# Substitutions in a nanobody against a DAHP synthase ferredoxin-like domain

The target is a bacterial DAHP synthase ferredoxin-like domain-containing protein.

Target sequence: MLIIMKKSADESAQVHIKEYLINRNFDIHQSTGANRVIIGVIGDTEKLEPADLEAMPGVLQVIRINKEE

Starting nanobody, numbered sequentially along the chain: QVQLVESGGGLVQAGGSLTLSCVASGRTSGIFLMGWFRQAPGKEREFVAAIIRRSGSTNYADSVKGRFTISRDDAKNTVYLQMNSLKPEETAVYYCAAIWRERTGGNFNWDMYWGQGTQVTVSS

A model of the two together, with the target as the first chain:
């Protein structure tokens, strides 16, 4: 699962979504390129609803990916 | 760097169809995913559709499911958006986007690239 953050998202928005995931026993892999913050979610992501994450402040889009990708 | 060039926008009647194309060039081997966003005047960009390059797995915004289809031609580094049963509220600039990924040891460097946009106008 990939979480694409809005360009306008600040550090507090990133912290909130990371804490949400860590509190639910997910690991995260974050990398920041020149243009956008992207958060990779590691764990049993079938238990996560993309719509719930997309409602969080600063989230542009959530995209499901397979583990082979 | 990756460059993205959209085409296929234009004027169409409500209920009509259009196909958008996006050609990627540059460091295209690093592209993980390609997709489409759109931006109506006075609004933020919103997600429309995405396709993962290797698996072909697709994601759609709920508002376009069943009407829009994203596809790809990897030999041409091109993605397509087939838009059917268009509604006037879908008038927007449509932007091609690519999520670029590079492996660095046990981690990834992620980035996102945008095209210039193509105008789609759906008249009632």

All structures and binding outcomes described here are computed, not measured.

1. The first variant is Phe32→Ile + Ser55→Gly. Phe32, in the nanobody's CDR1, rests against target Leu2, Ile65 and Glu69, and Ser55, in CDR2, hydrogen-bonds to that glutamate. Predicted binding is about the same, so the starting nanobody remains the working design. Ile32 only grazes target Leu2, and Gly55 target Asn66. New packing elsewhere, including nanobody Trp114 against target Arg36, may offset the losses.

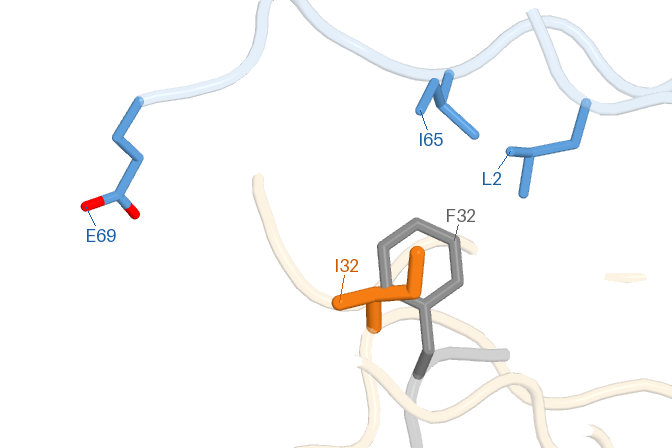
Phe32→Ile near target Leu2, Ile65 and Glu69, with the old side chain gray, the new one orange and target residues blue. These views use one predicted model apiece and draw its polar contacts as dashes; some don't hold up in repeat predictions, and the text doesn't count them.

2. Phe32→Trp + Tyr113→Val enlarges the same CDR1 ring and replaces a CDR3 tyrosine that brushes target Asn35. The variant is predicted to bind more weakly and is dropped. It has no reliable modelled position on the target. Tryptophan may be too bulky at position 32, but either substitution could be responsible.

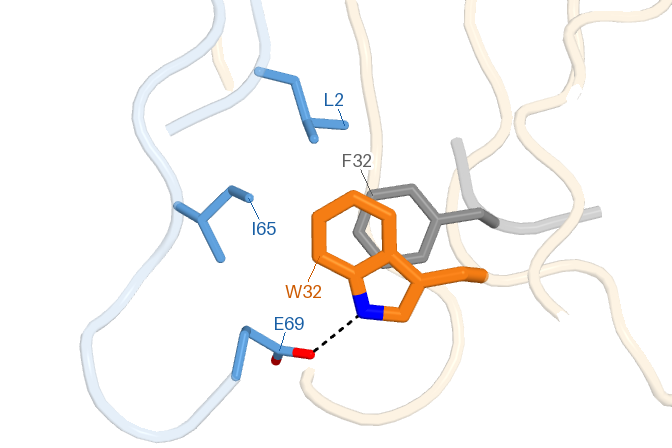
Phe32→Trp beside target Leu2, Ile65 and Glu69.

3. In Ala50→Lys + Asn109→Ser, the CDR2 alanine lightly touches target Ile63, while the CDR3 asparagine has no lasting contact. The prediction is for weaker binding, and the pair is set aside. Its contacts are uncertain, though a long, charged lysine plausibly suits the hydrophobic neighborhood of target Ile63 poorly.

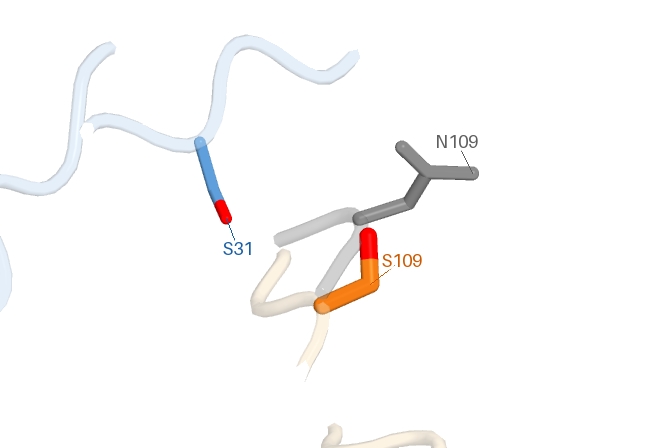
Asn109→Ser with target Ser31.

4. Ile99→Trp + Asp111→Trp alters CDR3, where Ile99 lies against target Ile4, and Asp111 meets target Gly33 and hydrogen-bonds to target Asn35. This variant is predicted to bind more weakly and is not kept. No dependable arrangement of the complex emerges. Two added indole rings may be more than this surface can accommodate.

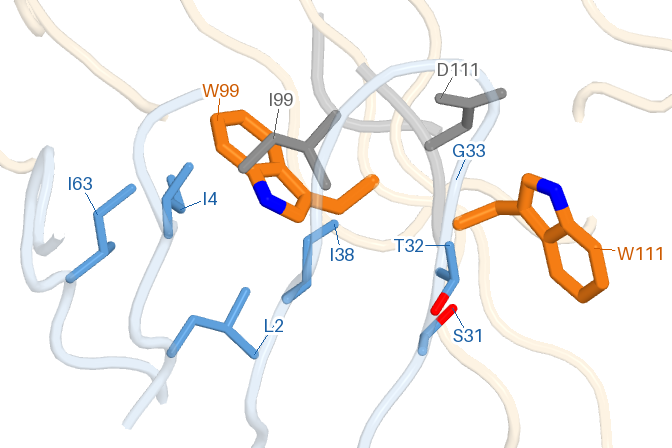
Ile99→Trp + Asp111→Trp among target residues including Ile4, Gly33 and Ile38.

5. Thr58→Arg replaces a CDR2 residue that has no steady contact with the target. Predicted binding hardly changes, and the working design keeps threonine. Arginine finds no partner either, which probably explains the indifference, although nanobody Trp114 gains contact with target Arg36.

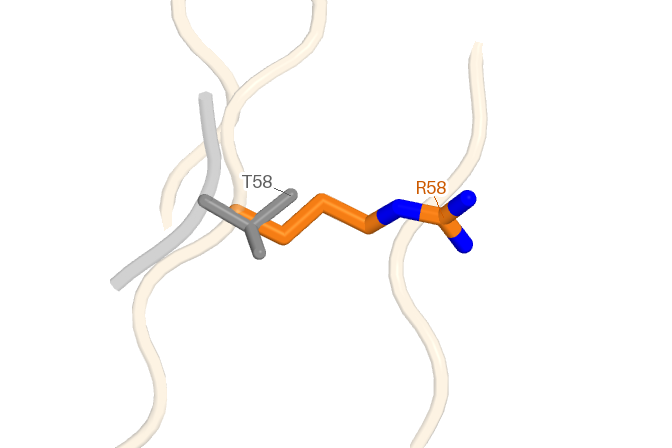
Thr58→Arg, with no target residue near enough to draw.

6. Thr104→Ser + Asn107→Pro changes two CDR3 residues, the first without a regular partner and the second just reaching target His29. The variant is predicted to bind about as tightly as the working design, which stands. Serine remains unengaged and proline keeps the faint touch, suggesting that neither original side chain contributes much.

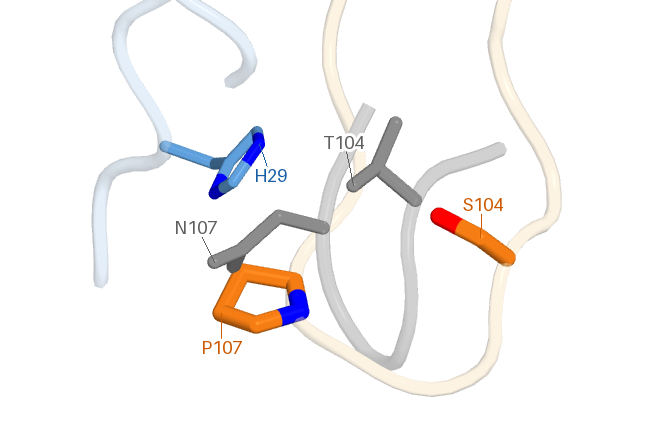
Thr104→Ser + Asn107→Pro with target His29.

7. Next comes Asn59→Thr + Asn107→Arg. Asn59, in CDR2, skims target Ile63 and Arg64, as Asn107 does target His29. Binding is expected to stay similar, and neither substitution is adopted. Thr59 still brushes target Ile63 and Arg107 target His29, so one set of marginal contacts seems to replace another.

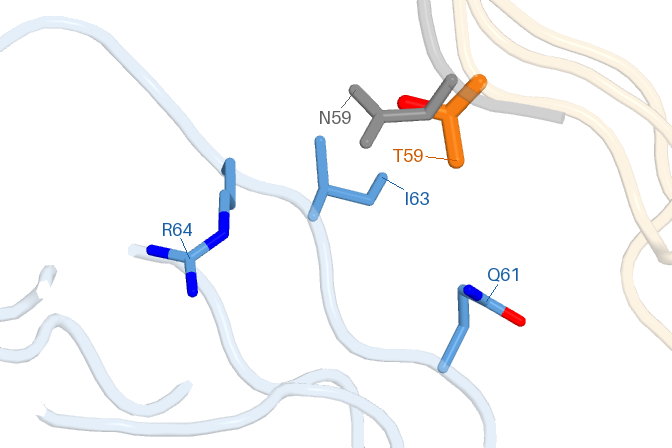
Asn59→Thr near target Gln61, Ile63 and Arg64.

8. Leu33→Asp + Met112→Ala replaces a CDR1 leucine resting on target Ile63 and a CDR3 methionine lying against target Ile4 and Arg36, its backbone hydrogen-bonded to target Asn35. The variant is predicted to bind far more weakly and is discarded. It cannot be placed with confidence. Lost hydrophobic packing and a charge beside target Ile63 are likely causes, but their shares cannot be separated.

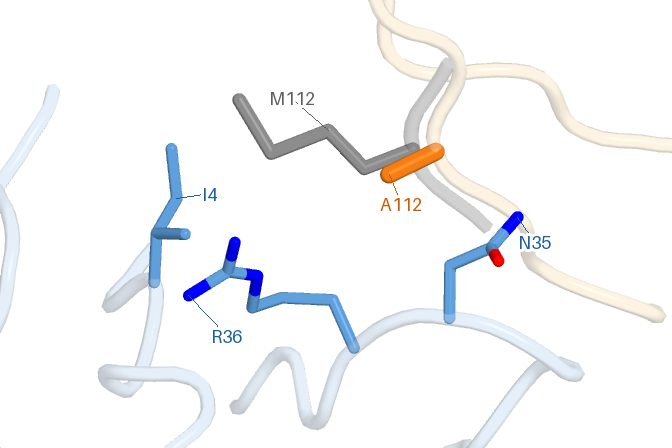
Met112→Ala, overlaid on the earlier design's pose, with target Ile4, Asn35 and Arg36.

9. Phe32→Met + Asn109→Phe exchanges the ring that meets target Leu2, Ile65 and Glu69, along with an unengaged asparagine. With predicted binding about level, the working design stays. Met32 packs only against target Glu69, and Phe109 grazes target Ser31. Position 32 apparently does not require an aromatic ring.

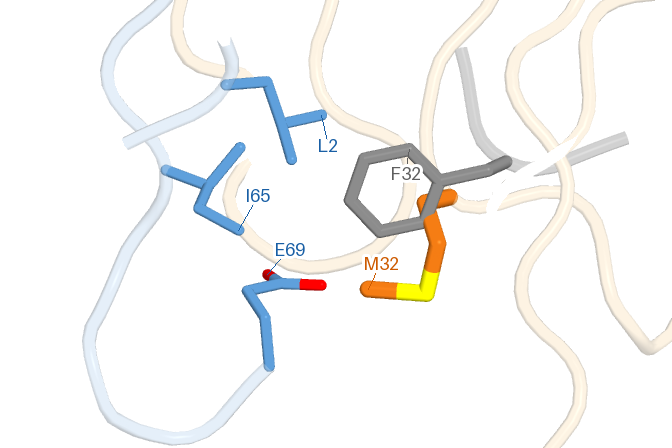
Phe32→Met beside target Leu2, Ile65 and Glu69.

10. Leu33→Ser + Asn107→Leu removes the leucine on target Ile63 and the asparagine at the edge of target His29. Weaker binding is predicted, so the pair is rejected. The modelled complex is too uncertain to give contacts. A small, polar serine probably covers the target's isoleucine less well than leucine does.

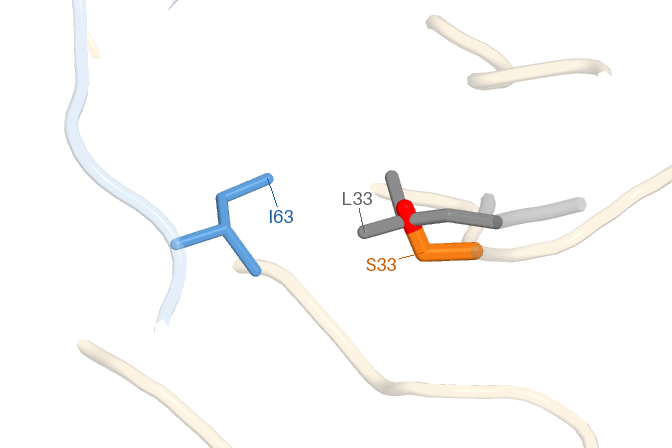
Leu33→Ser with target Ile63.

11. Asn107→Leu + Asn109→Gly repeats the substitution near target His29, now paired with one at a position lacking steady contact. Predicted binding is essentially unchanged, and nothing is carried forward. Leu107 touches target His29 lightly, and Gly109 has no partner. Since leucine is tolerated at 107 here, Leu33→Ser becomes the likelier cause of the loss in variant 10.

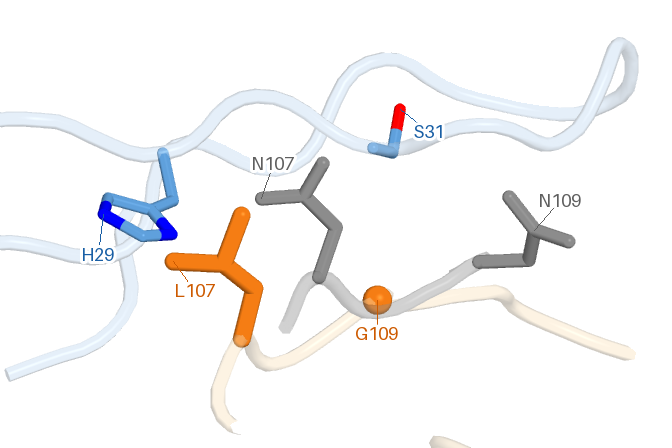
Asn107→Leu + Asn109→Gly near target His29 and Ser31.

12. Asn59→Arg lengthens the CDR2 side chain that only skims target Ile63 and Arg64. This variant is predicted to bind more tightly and becomes the working design. Arg59 forms a salt bridge with target Glu69 and a hydrogen bond to the backbone of target Arg64, while nanobody Ser57 also bonds to the glutamate. Arginine's reach and charge, which asparagine and threonine lack, probably explain the gain, despite a lost salt bridge between nanobody Glu44 and target Lys6.

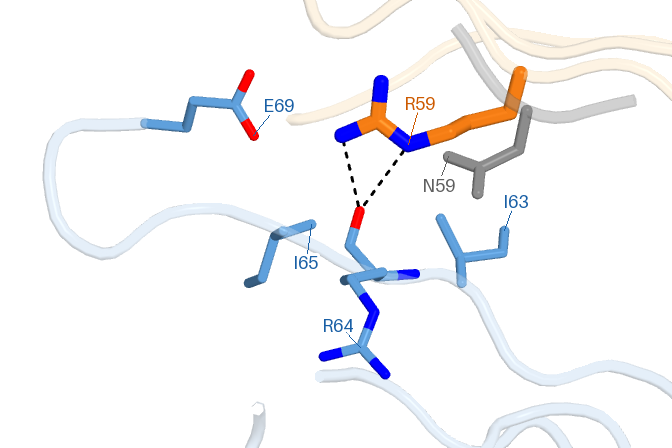
Asn59→Arg with target Ile63, Arg64, Ile65 and Glu69.

13. Leu33→His changes only the residue that sits against target Ile63. The nanobody is then predicted to bind far more weakly, and leucine is retained. No trustworthy pose is available, but this time the loss belongs to position 33 alone. Taken with the aspartate and serine variants, it suggests that polar side chains fit this hydrophobic site badly.

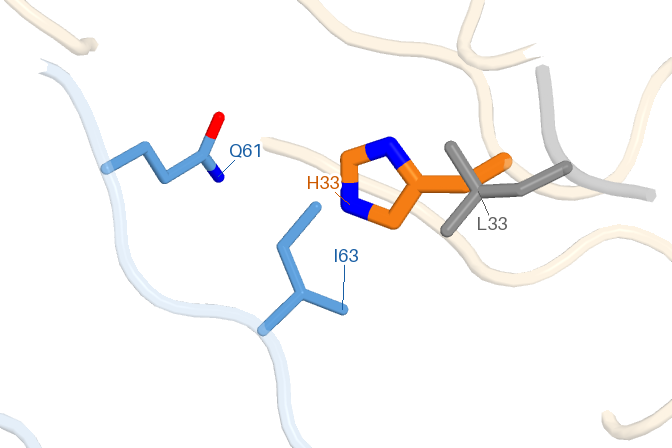
Leu33→His beside target Gln61 and Ile63.

14. Phe108→Val + Tyr113→Asn removes two CDR3 rings. In the working design, Phe108 hydrogen-bonds through its backbone to target His29, and Tyr113 leans on target Asn35. Predicted binding is much the same, and the variant is not adopted. Val108 packs against the histidine, while Asn113 only brushes its target neighbor, so neither ring appears essential.

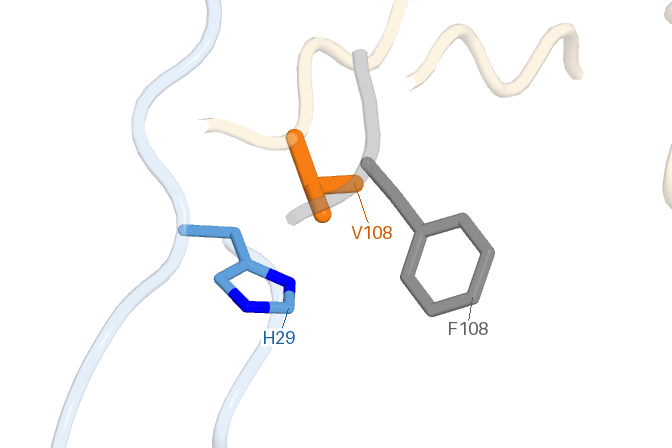
Phe108→Val with target His29.

15. Ser57→Arg + Arg59→Leu moves the arginine within CDR2. Ser57 hydrogen-bonds to target Glu69, while Arg59 engages both that glutamate and the backbone of target Arg64. Tighter binding is predicted, and both substitutions enter the working design. Arg57 takes over the salt bridge and backbone bond, Leu59 grazes target Ile63, and nanobody Trp110 gains packing against target Ile65. Position 57 may offer arginine a better approach, although the leucine could also contribute.

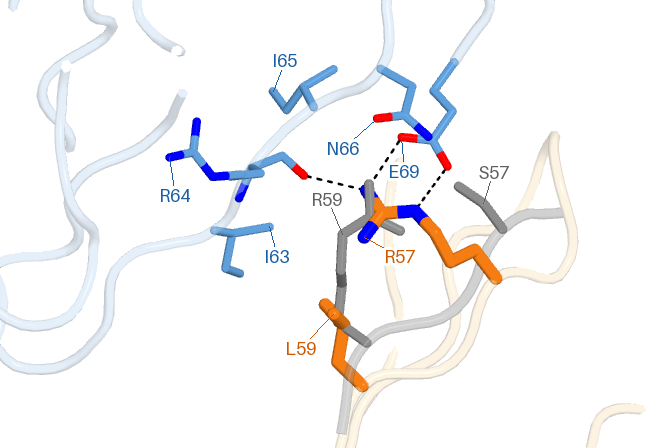
Ser57→Arg + Arg59→Leu with target Ile63, Arg64, Ile65, Asn66 and Glu69.

16. Arg54→Glu + Ser55→Asn alters two CDR2 residues that lie against target Glu69, the serine also hydrogen-bonding to it. Predicted to bind far more weakly, the variant is dropped. Its placement is unreliable, but repulsion between Glu54 and target Glu68 and Glu69 is a reasonable inference. Variant 1 tolerates the loss of Ser55, though the larger asparagine may have a cost of its own.

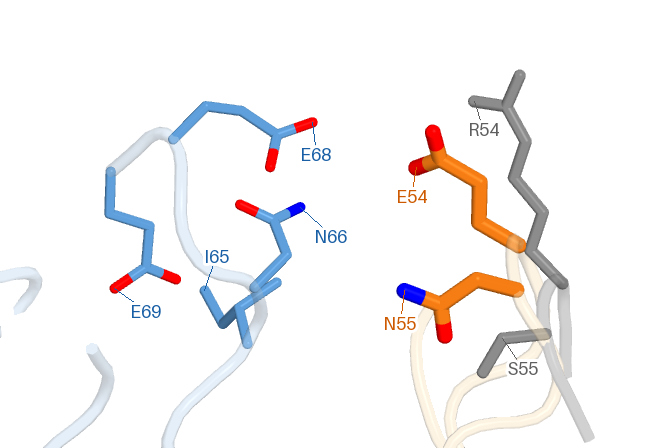
Arg54→Glu + Ser55→Asn near target Ile65, Asn66, Glu68 and Glu69.

17. Arg57→Asn + Tyr113→Ala replaces the arginine that links target Glu69 and Arg64, plus a tyrosine now just touching target Asn35. Predicted binding is much weaker, so the working design stands. Asn57 keeps only a hydrogen bond to target Glu69, Ala113 has no steady contact, and nanobody Trp110 loses its packing against target Ile65. The missing arginine is the likelier cause, since variant 14 manages without Tyr113.

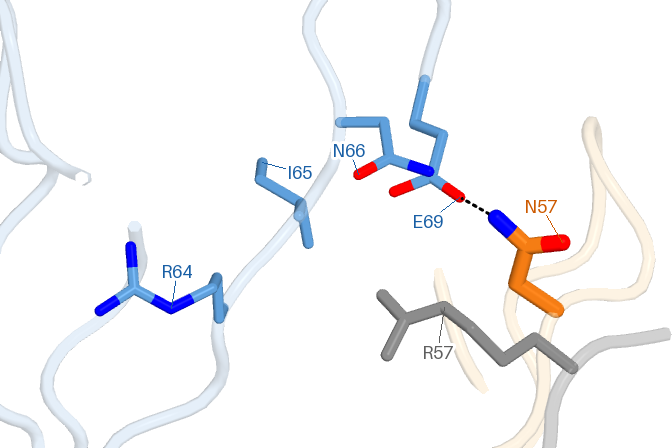
Arg57→Asn with target Arg64, Ile65, Asn66 and Glu69.

18. Trp100→Leu + Asp111→Phe changes CDR3. Trp100 has no stable target contact, whereas Asp111 rests on target Gly33 and hydrogen-bonds to target Asn35 and the backbone of target Ala34. The variant is predicted to bind more tightly and becomes the working design. Leu100 remains unengaged, Phe111 lightly touches target Thr32, Gly33 and Ile38, and nanobody Ile99 gains packing against target Ile38. These modest contacts do not clearly explain the gain, and neither substitution can be credited alone.

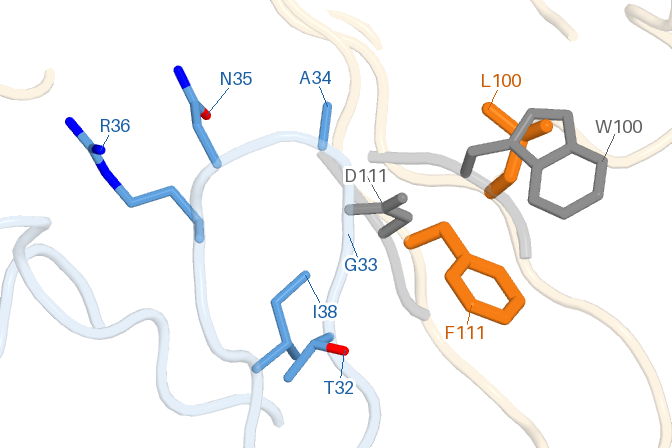
Trp100→Leu + Asp111→Phe with target residues Thr32 through Arg36 and Ile38.

The best design overall is variant 18, which is predicted to bind far more tightly than the starting nanobody and has a confidently modelled interface. Its net substitutions are Ser57→Arg + Asn59→Leu + Trp100→Leu + Asp111→Phe.

Final nanobody: QVQLVESGGGLVQAGGSLTLSCVASGRTSGIFLMGWFRQAPGKEREFVAAIIRRSGRTLYADSVKGRFTISRDDAKNTVYLQMNSLKPEETAVYYCAAILRERTGGNFNWFMYWGQGTQVTVSS

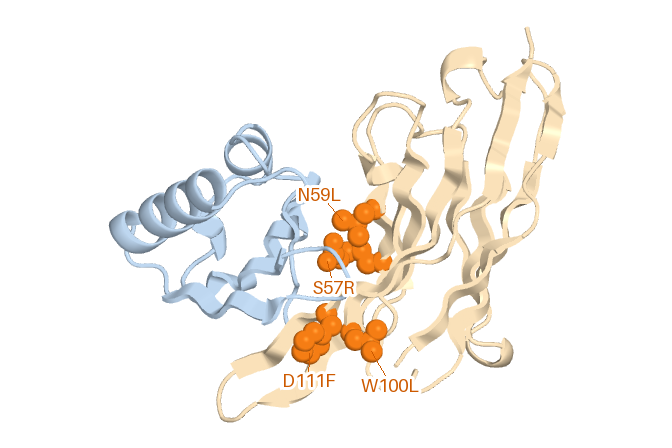
The final complex, with the target pale blue, the nanobody pale orange and side chains that differ from the start as orange spheres.

The predictions favor a binder that brings positive charge to the target's acidic C-terminal end. An arginine in CDR2 that reaches both target Glu69 and the backbone of target Arg64 serves at position 59, and better at 57 when paired with Leu59. Nanobody Arg54 and Ser55 meet the same acidic patch.

They also favor hydrophobic cover for the target's strands. The strongest evidence is for nanobody Leu33 against target Ile63. In CDR3, Ile99, Trp110 and Met112 together cover target Leu2, Ile4 and Ile38, while framework Phe37 and Phe47 meet target Leu60 and Gln61, although no variant tests these five nanobody positions singly. Leu100 and Phe111 are favored as a pair, even at the expense of the aspartate's hydrogen bonds.

The predictions argue against a polar residue at nanobody position 33. With less certainty, because the substitutions come in pairs, they also disfavor an acid at 54, loss of the bridging arginine, lysine at 50, alanine at 112, and tryptophan at 32 or at 99 and 111 together. Positions 58, 104 and 107 to 109 accept various side chains but offer no predicted gain.